Side-chain replacements in a minibinder against a DUF2947 protein

A tryptophan on a helix of the target, a DUF2947 domain-containing protein from Neptunomonas, is the landmark of this site. With a phenylalanine and a leucine from a nearby loop, it forms a nonpolar patch among loops rich in aspartate.

Target sequence: MNYTPINEYRYLWFYQHKDMPVPEDDLVQIKPLSSARASEIWALNISTDSLDASALAKDDWASKADTWLEKGFWQGAWDSDAEALPEVLAEFIQWEGNSIVYFCYAGEHIVETTWDVFRRHWKNFLFLDDGPLLIGKKRKEAVQFQQNGSFAVGKRP

Starting binder, 63 residues: MKYTPEERKEGREKFKALRQRFAKKHGIPSSAHRIFDFPELISDPEDREEFKKIWDELVEKMK

Here is the predicted structure of the unmutated complex.
Amino acid sequence: MNYTPINEYRYLWFYQHKDMPVPEDDLVQIKPLSSARASEIWALNISTDSLDASALAKDDWASKADTWLEKGFWQGAWDSDAEALPEVLAEFIQWEGNSIVYFCYAGEHIVETTWDVFRRHWKNFLFLDDGPLLIGKKRKEAVQFQQNGSFAVGKRP
Amino acid sequence: MKYTPEERKEGREKFKALRQRFAKKHGIPSSAHRIFDFPELISDPEDREEFKKIWDELVEKMK
């Protein structure tokens, strides 16, 4: 109802990727949302006017320059053997490890997990990407990734 | 043994090359649409099926 079973998720292979396998203890915390639940979360938290994280409407909070407080470059870290998120991102986001996060590819494509699981496996979530948004369920901090390899961190309303 | 950063990049590059091949053939701008929806931009059903087949083969190699 709220979740697509992980074995039915089309992109389960991101996490079973033999180059970057996610351990089973973490995989059980990676929970793709059903299309219906994803649409609800997206409309409540991101946009009623767009379903595409890379083409948000002009009035959407993520489209406003004032939202974004710091910027960085994620592609360099992804391409390296470094395992941690880029320092600017990791220092900006001070969530507890068990905080619920939503990794939002599109209006009907959202994966729910915890901050600790995302931090450990962020490269898996970004193996294929079109500029997804990371938001907290209860927190205002947000991350916008971009196809050019940059990211921004800020706070949503 | 764990994979090198270069092996991880190579995997991504194969998916990129596949998309670029079909984008050129079908006149699809590289910035037009999301990666996850790319096959829907291929209007010819036979080519769309070929894309999906190659994509699935790449996925199998990554597992």

All structures and binding effects described here are computed predictions, and none has been measured. Each mutant is made from the best design so far, called the reference, and compared with it.

1. Phe15, in the binder's first helix, rests against target Trp13, Phe127 and Leu128. What follows from changing Phe15 to Leu? The mutant is inferior by the score. Leucine only grazes Leu128 and loses both aromatic partners, which suggests that it is too small to span the patch.

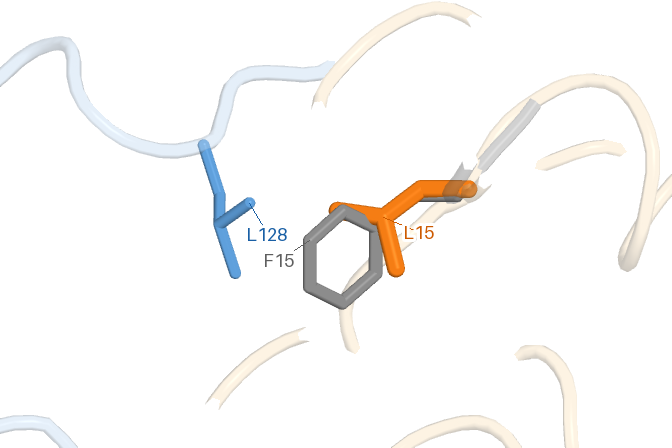
Phe15 to Leu beside target Leu128, with the old side chain gray, the new one orange and the target blue. Dashes in these pictures mark polar contacts in a single prediction; the discussion ignores those that don't recur across predictions.

2. Binder Phe36 reaches from a loop to target Tyr11, Phe14, Tyr105, His109 and Leu128. How does Phe36 to Leu fare? It is expected to hurt. The binder shifts, and leucine keeps only Tyr11 of those partners while adding a backbone hydrogen bond to target Arg10. The broad ring probably fills this largely aromatic pocket more completely.

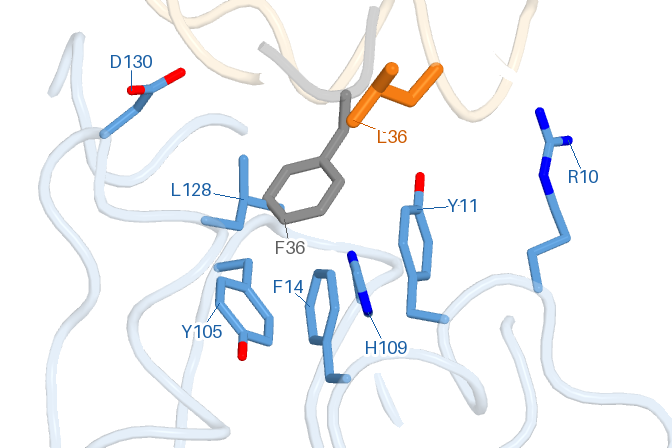
Phe36 to Leu among target Arg10, Tyr11, Phe14, Tyr105, His109 and Leu128.

3. Met62, in the binder's second helix, lies against target Trp13 and His17 and shares a backbone hydrogen bond with target Lys18. What is the effect of Met62 to Gln? By the score, this mutant is inferior. Glutamine keeps those contacts and adds a hydrogen bond to His17, although the binder shifts. The extra bond may not repay the cost of taking a polar amide out of water.

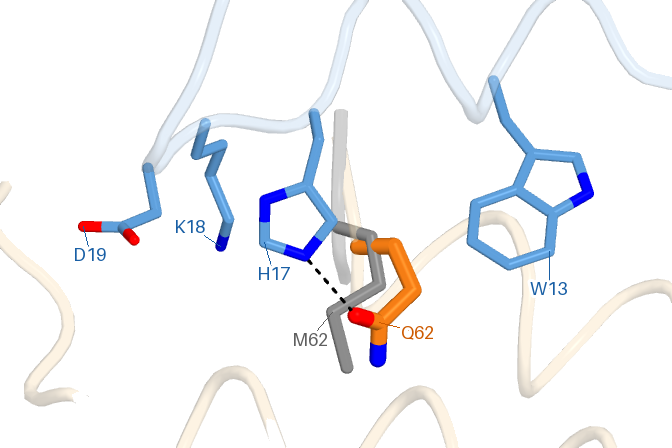
Met62 to Gln with target Trp13, His17, Lys18 and Asp19.

4. Binder Arg34, a loop residue, touches target Asp52 and forms a salt bridge with it. What happens on changing Arg34 to Tyr? The replacement is expected to hurt badly, and no reliable bound arrangement is predicted. Loss of the charge pair is a plausible cause, perhaps compounded by a rigid ring where a flexible chain used to fit.

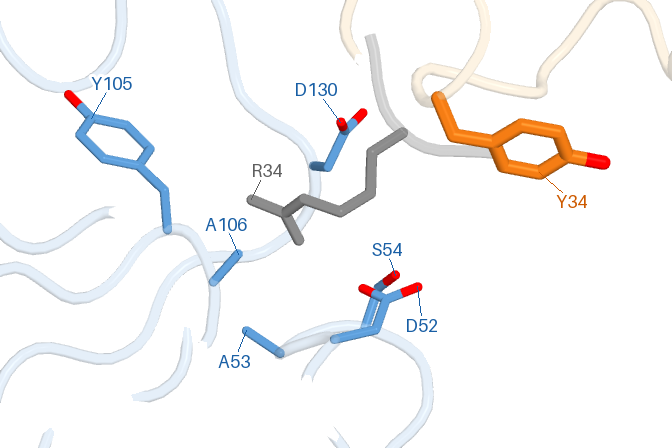
Arg34 to Tyr near target Asp52, Tyr105 and Asp130.

5. The ring of binder Phe15 meets target Trp13, Phe127 and Leu128. What does adding a hydroxyl, Phe15 to Tyr, do? The mutant is far inferior by the score and cannot be placed on the target with confidence. The nonpolar patch may offer the hydroxyl neither room nor a hydrogen-bond partner.

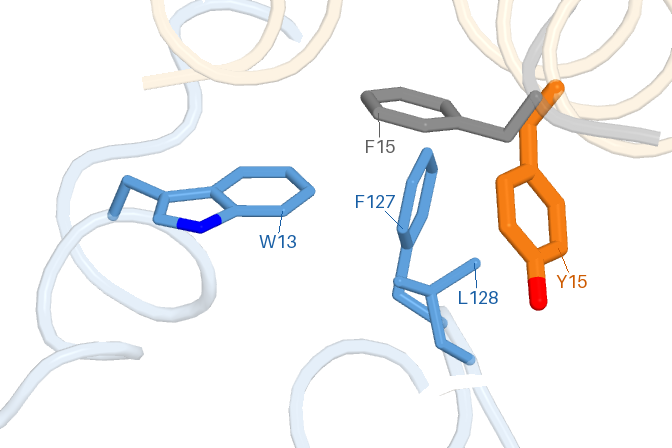
Phe15 to Tyr with target Trp13, Phe127 and Leu128.

6. What comes of changing binder Met62 to Asp, where methionine leans on target Trp13 and His17? This is expected to hurt greatly. The binding geometry becomes uncertain, so no new contacts can be assigned. A short, charged side chain is probably a poor cover for tryptophan, and nearby target Asp19 may repel it.

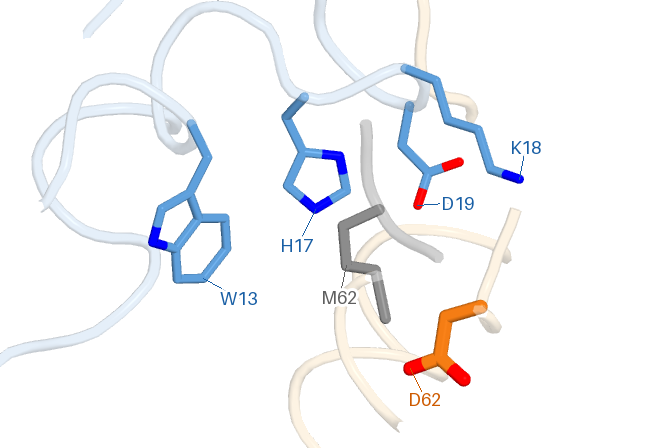
Met62 to Asp beside target Trp13, His17, Lys18 and Asp19.

7. Tyr3, in the loop that begins the binder, lies along target Lys18 and Asp19. How does Tyr3 to Leu compare? It is far inferior by the score, with no dependable model of the complex. Tyrosine's long, flat side chain and polar tip may suit this charged edge better than a purely aliphatic group.

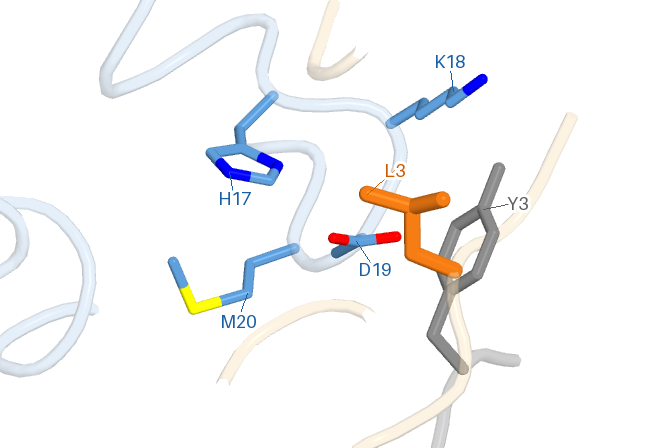
Tyr3 to Leu alongside target His17, Lys18, Asp19 and Met20.

8. The binder's last residue, Lys63, touches target Trp13. What is the result of Lys63 to Ile? The mutant is superior by the score and becomes the reference. Isoleucine contacts target Gln16 as well as Trp13, and its compact hydrocarbon probably sits on the indole more steadily than a mobile lysine. Elsewhere, target Asp19 gains a salt bridge with binder Arg8 and is no longer close to the like charge of binder Glu7, which may also contribute.

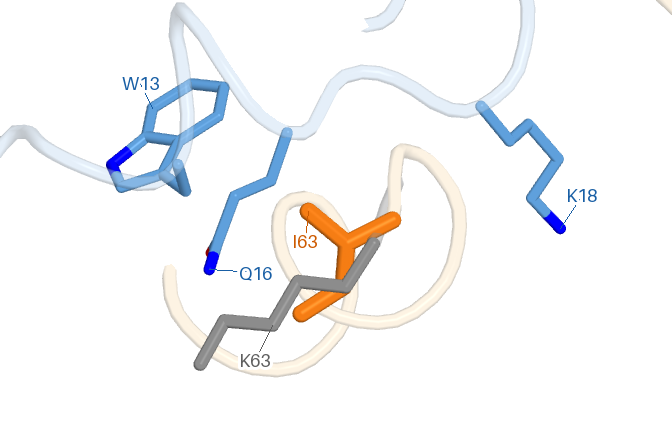
Lys63 to Ile with target Trp13, Gln16 and Lys18.

9. With Ile63 carried forward, binder Phe15 still spans target Trp13, Phe127 and Leu128. Does Phe15 to Ile help or hurt? It is expected to hurt. Isoleucine reaches only Leu128, echoing the leucine mutant and suggesting that it takes a phenyl ring to engage the two aromatic residues.

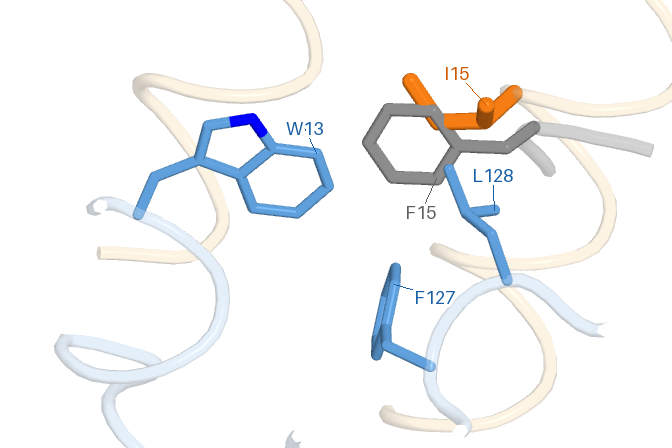
Phe15 to Ile near target Trp13, Phe127 and Leu128.

10. Binder Ile63 now sits against target Trp13 and Gln16. Where does Ile63 to His leave the design? It is far inferior by the score, and its position on the target is uncertain. The polar imidazole presumably cannot supply the nonpolar contact that isoleucine makes.

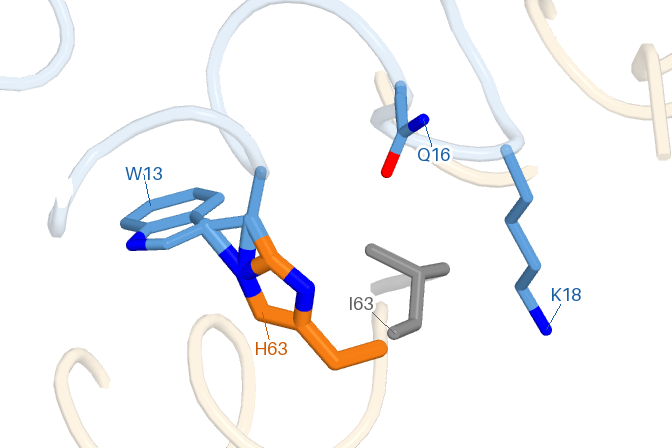
Ile63 to His beside target Trp13, Gln16 and Lys18.

11. In the reference, binder Phe36 contacts target Tyr11, Phe14, Tyr105, His109, Leu128 and Asp129, with a backbone hydrogen bond to Tyr11. What does Phe36 to Ala do? The replacement is expected to hurt severely, and no convincing complex emerges. A lone methyl group would leave most of the pocket empty, which likely explains a larger penalty than with leucine.

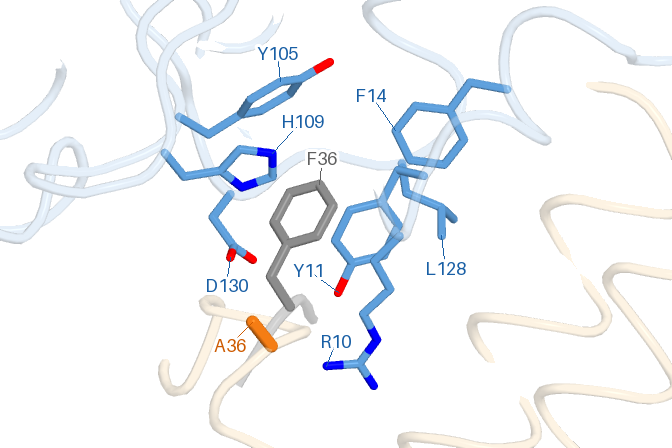
Phe36 to Ala among target Tyr11, Phe14, Tyr105, His109 and Leu128.

12. What about binder Phe36 to Ser, which puts a hydroxyl where the ring meets that same target pocket? By the score, this mutant is far inferior, and it has no trustworthy placement. Serine is both small and polar, so any hydrogen bond it could make seems unlikely to replace the buried ring.

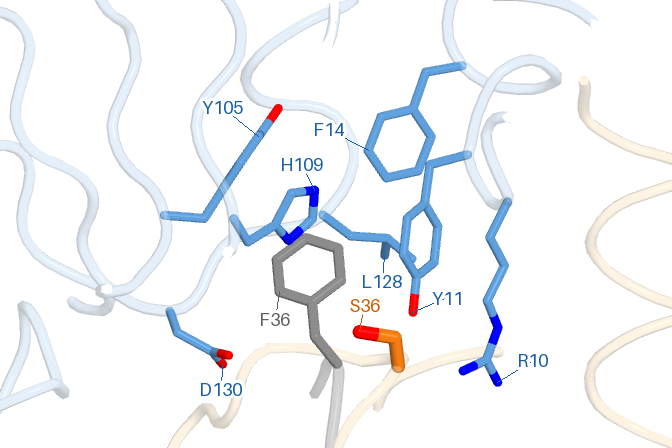
Phe36 to Ser with target Tyr11, Phe14, Tyr105, His109 and Leu128.

13. Binder Ala32 lies in a loop and has no lasting contact with the target. What follows from Ala32 to Gln? It is expected to help, and the reference now carries both Gln32 and Ile63. Glutamine makes no persistent target contact either, so the contacts do not explain the gain.

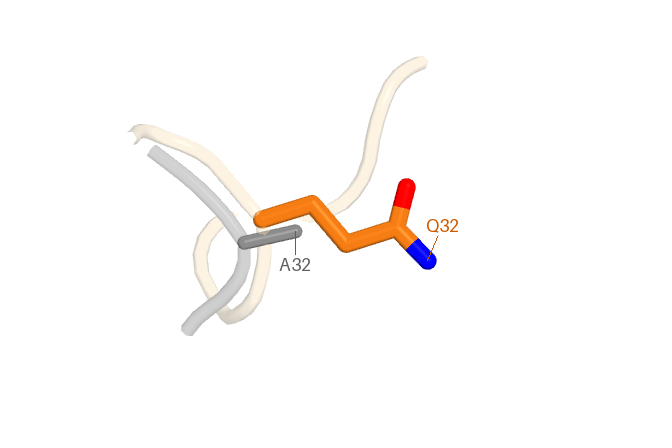
Ala32 to Gln, with no target residue near enough to draw.

14. In this new reference, binder Met62 still touches target Trp13 and His17 and bonds through its backbone to target Lys18. How does Met62 to Asp fare here? The mutant is far inferior by the score, again without a reliable bound arrangement. The same result in two backgrounds supports the idea that a carboxylate is unsuited to this spot.

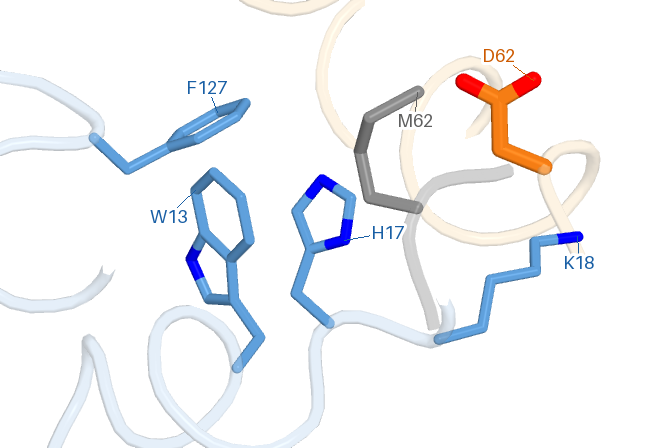
Met62 to Asp near target Trp13, His17, Lys18 and Phe127.

15. Gly11, in the binder's first helix, only brushes target Phe127. What is the effect of Gly11 to Trp? It is expected to hurt a great deal. Tryptophan finds no steady target partner, and neighboring contacts rearrange, with binder Lys9 losing the salt bridge it makes to target Asp79 in the reference. The added bulk may disturb how the helix sits while offering nothing in return.

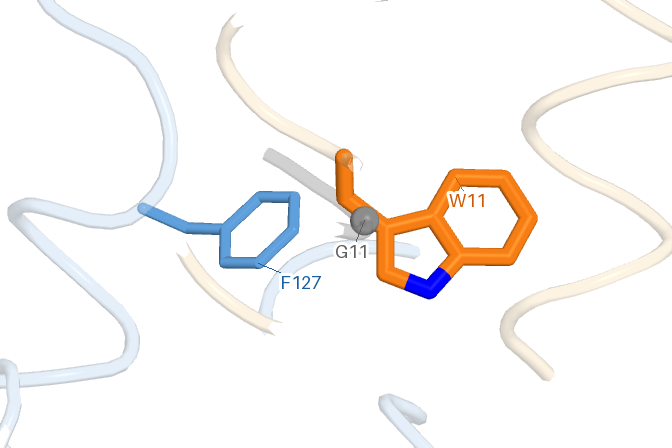
Gly11 to Trp beside target Phe127.

16. What happens when binder Ile63, against target Trp13 and Gln16, is changed to Phe? This mutant is inferior by the score. The ring keeps Trp13 but trades Gln16 for target His17 and Phe127. Meanwhile binder Arg12 loses Phe127, and binder Lys9 loses target Asp79. The larger side chain seems to gain its contacts at the expense of others.

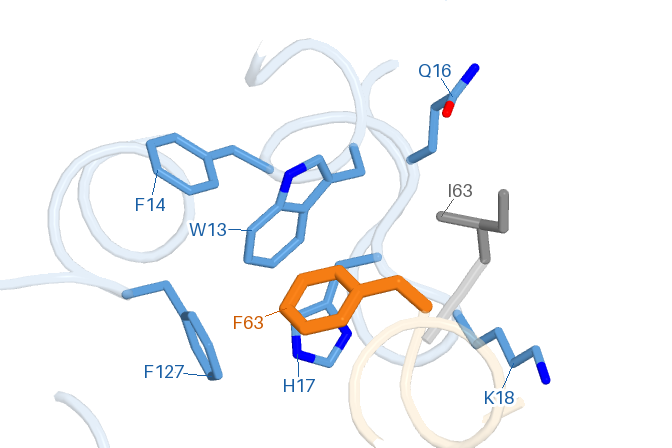
Ile63 to Phe among target Trp13, Gln16, His17 and Phe127.

17. Binder Arg34 pairs with target Asp52 and, in this reference, also touches target Asp130. How does Arg34 to Leu compare? The replacement is expected to hurt. The binder shifts, and leucine lies against target Asp52 and Leu128, with a backbone hydrogen bond to target His109. As with tyrosine, the likely cost is removing a positive charge from an acidic neighborhood.

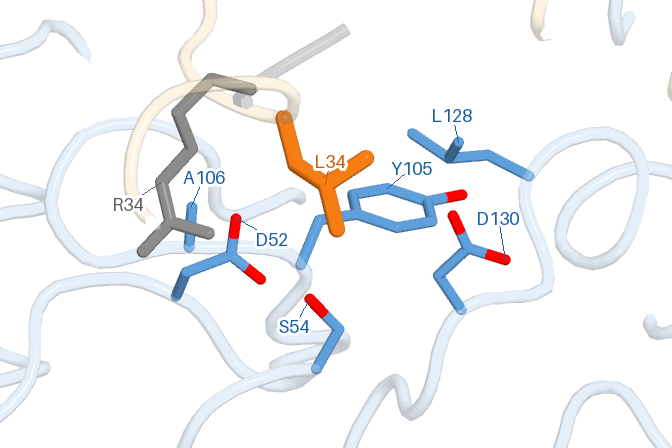
Arg34 to Leu with target Asp52, Tyr105, Leu128 and Asp130.

18. In the same binder loop, Ile35 rests on target Leu128 and Asp129 and makes a backbone hydrogen bond to target Asp130. What does Ile35 to Thr bring? By the score, the mutant is inferior. Threonine hydrogen-bonds to Asp130 but gives up the other two contacts, and binder Phe36 loses its own backbone bond to Asp130. Nonpolar cover for Leu128 appears to be worth more than the hydroxyl.

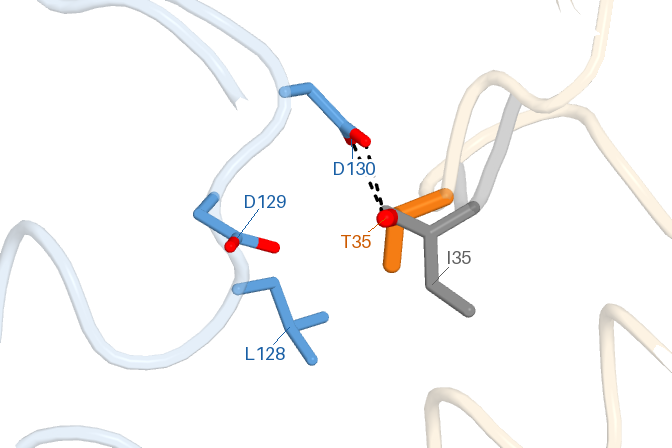
Ile35 to Thr alongside target Leu128, Asp129 and Asp130.

19. Arg12, in the binder's first helix, lies against target Trp78 and Phe127. What results from Arg12 to Tyr? It is expected to hurt. Tyrosine keeps both partners and adds hydrogen bonds to target Gln75 and Asp79, so the contacts alone do not account for the result. Losing a positive charge near several target aspartates is one possible reason.

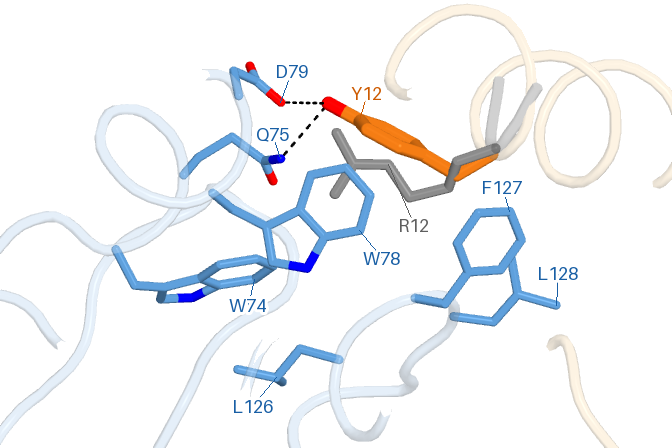
Arg12 to Tyr among target Gln75, Trp78, Asp79 and Phe127.

The best design overall carries two replacements, Lys63 to Ile and Ala32 to Gln. It is far superior to the starting binder by the score, and its interface is predicted with confidence.

Final binder sequence: MKYTPEERKEGREKFKALRQRFAKKHGIPSSQHRIFDFPELISDPEDREEFKKIWDELVEKMI

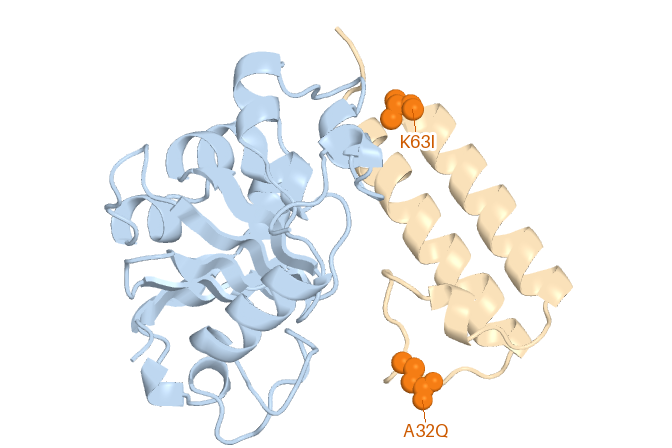
The whole final complex, with the target pale blue, the binder pale orange and the side chains of binder Gln32 and Ile63 as orange spheres.

The predictions favor a binder anchored by two phenylalanines. Phe15 spans target Trp13, Phe127 and Leu128, while Phe36 occupies the pocket lined by target Tyr11, Phe14, Tyr105 and His109. Around these they favor nonpolar side chains of moderate size: binder Ile35 over target Leu128, and binder Met62 and Ile63 against target Trp13. Toward the charged rim, the preferred binder residues are Tyr3, Arg12 and Arg34, the last paired with target Asp52. Glutamine is favored over alanine at binder position 32, though it has no steady target partner.

The predictions disfavor shrinking either anchor, adding a hydroxyl at binder position 15, putting polar groups at 35, 62 or 63, or exchanging the arginines at 12 and 34 for the neutral residues tried. They also disfavor leucine at 3, tryptophan at 11 and phenylalanine at 63. A new hydrogen bond is a poor guide on its own, since the mutants that gain one at 12, 35 or 62 while giving up charge or nonpolar surface are all expected to bind less well.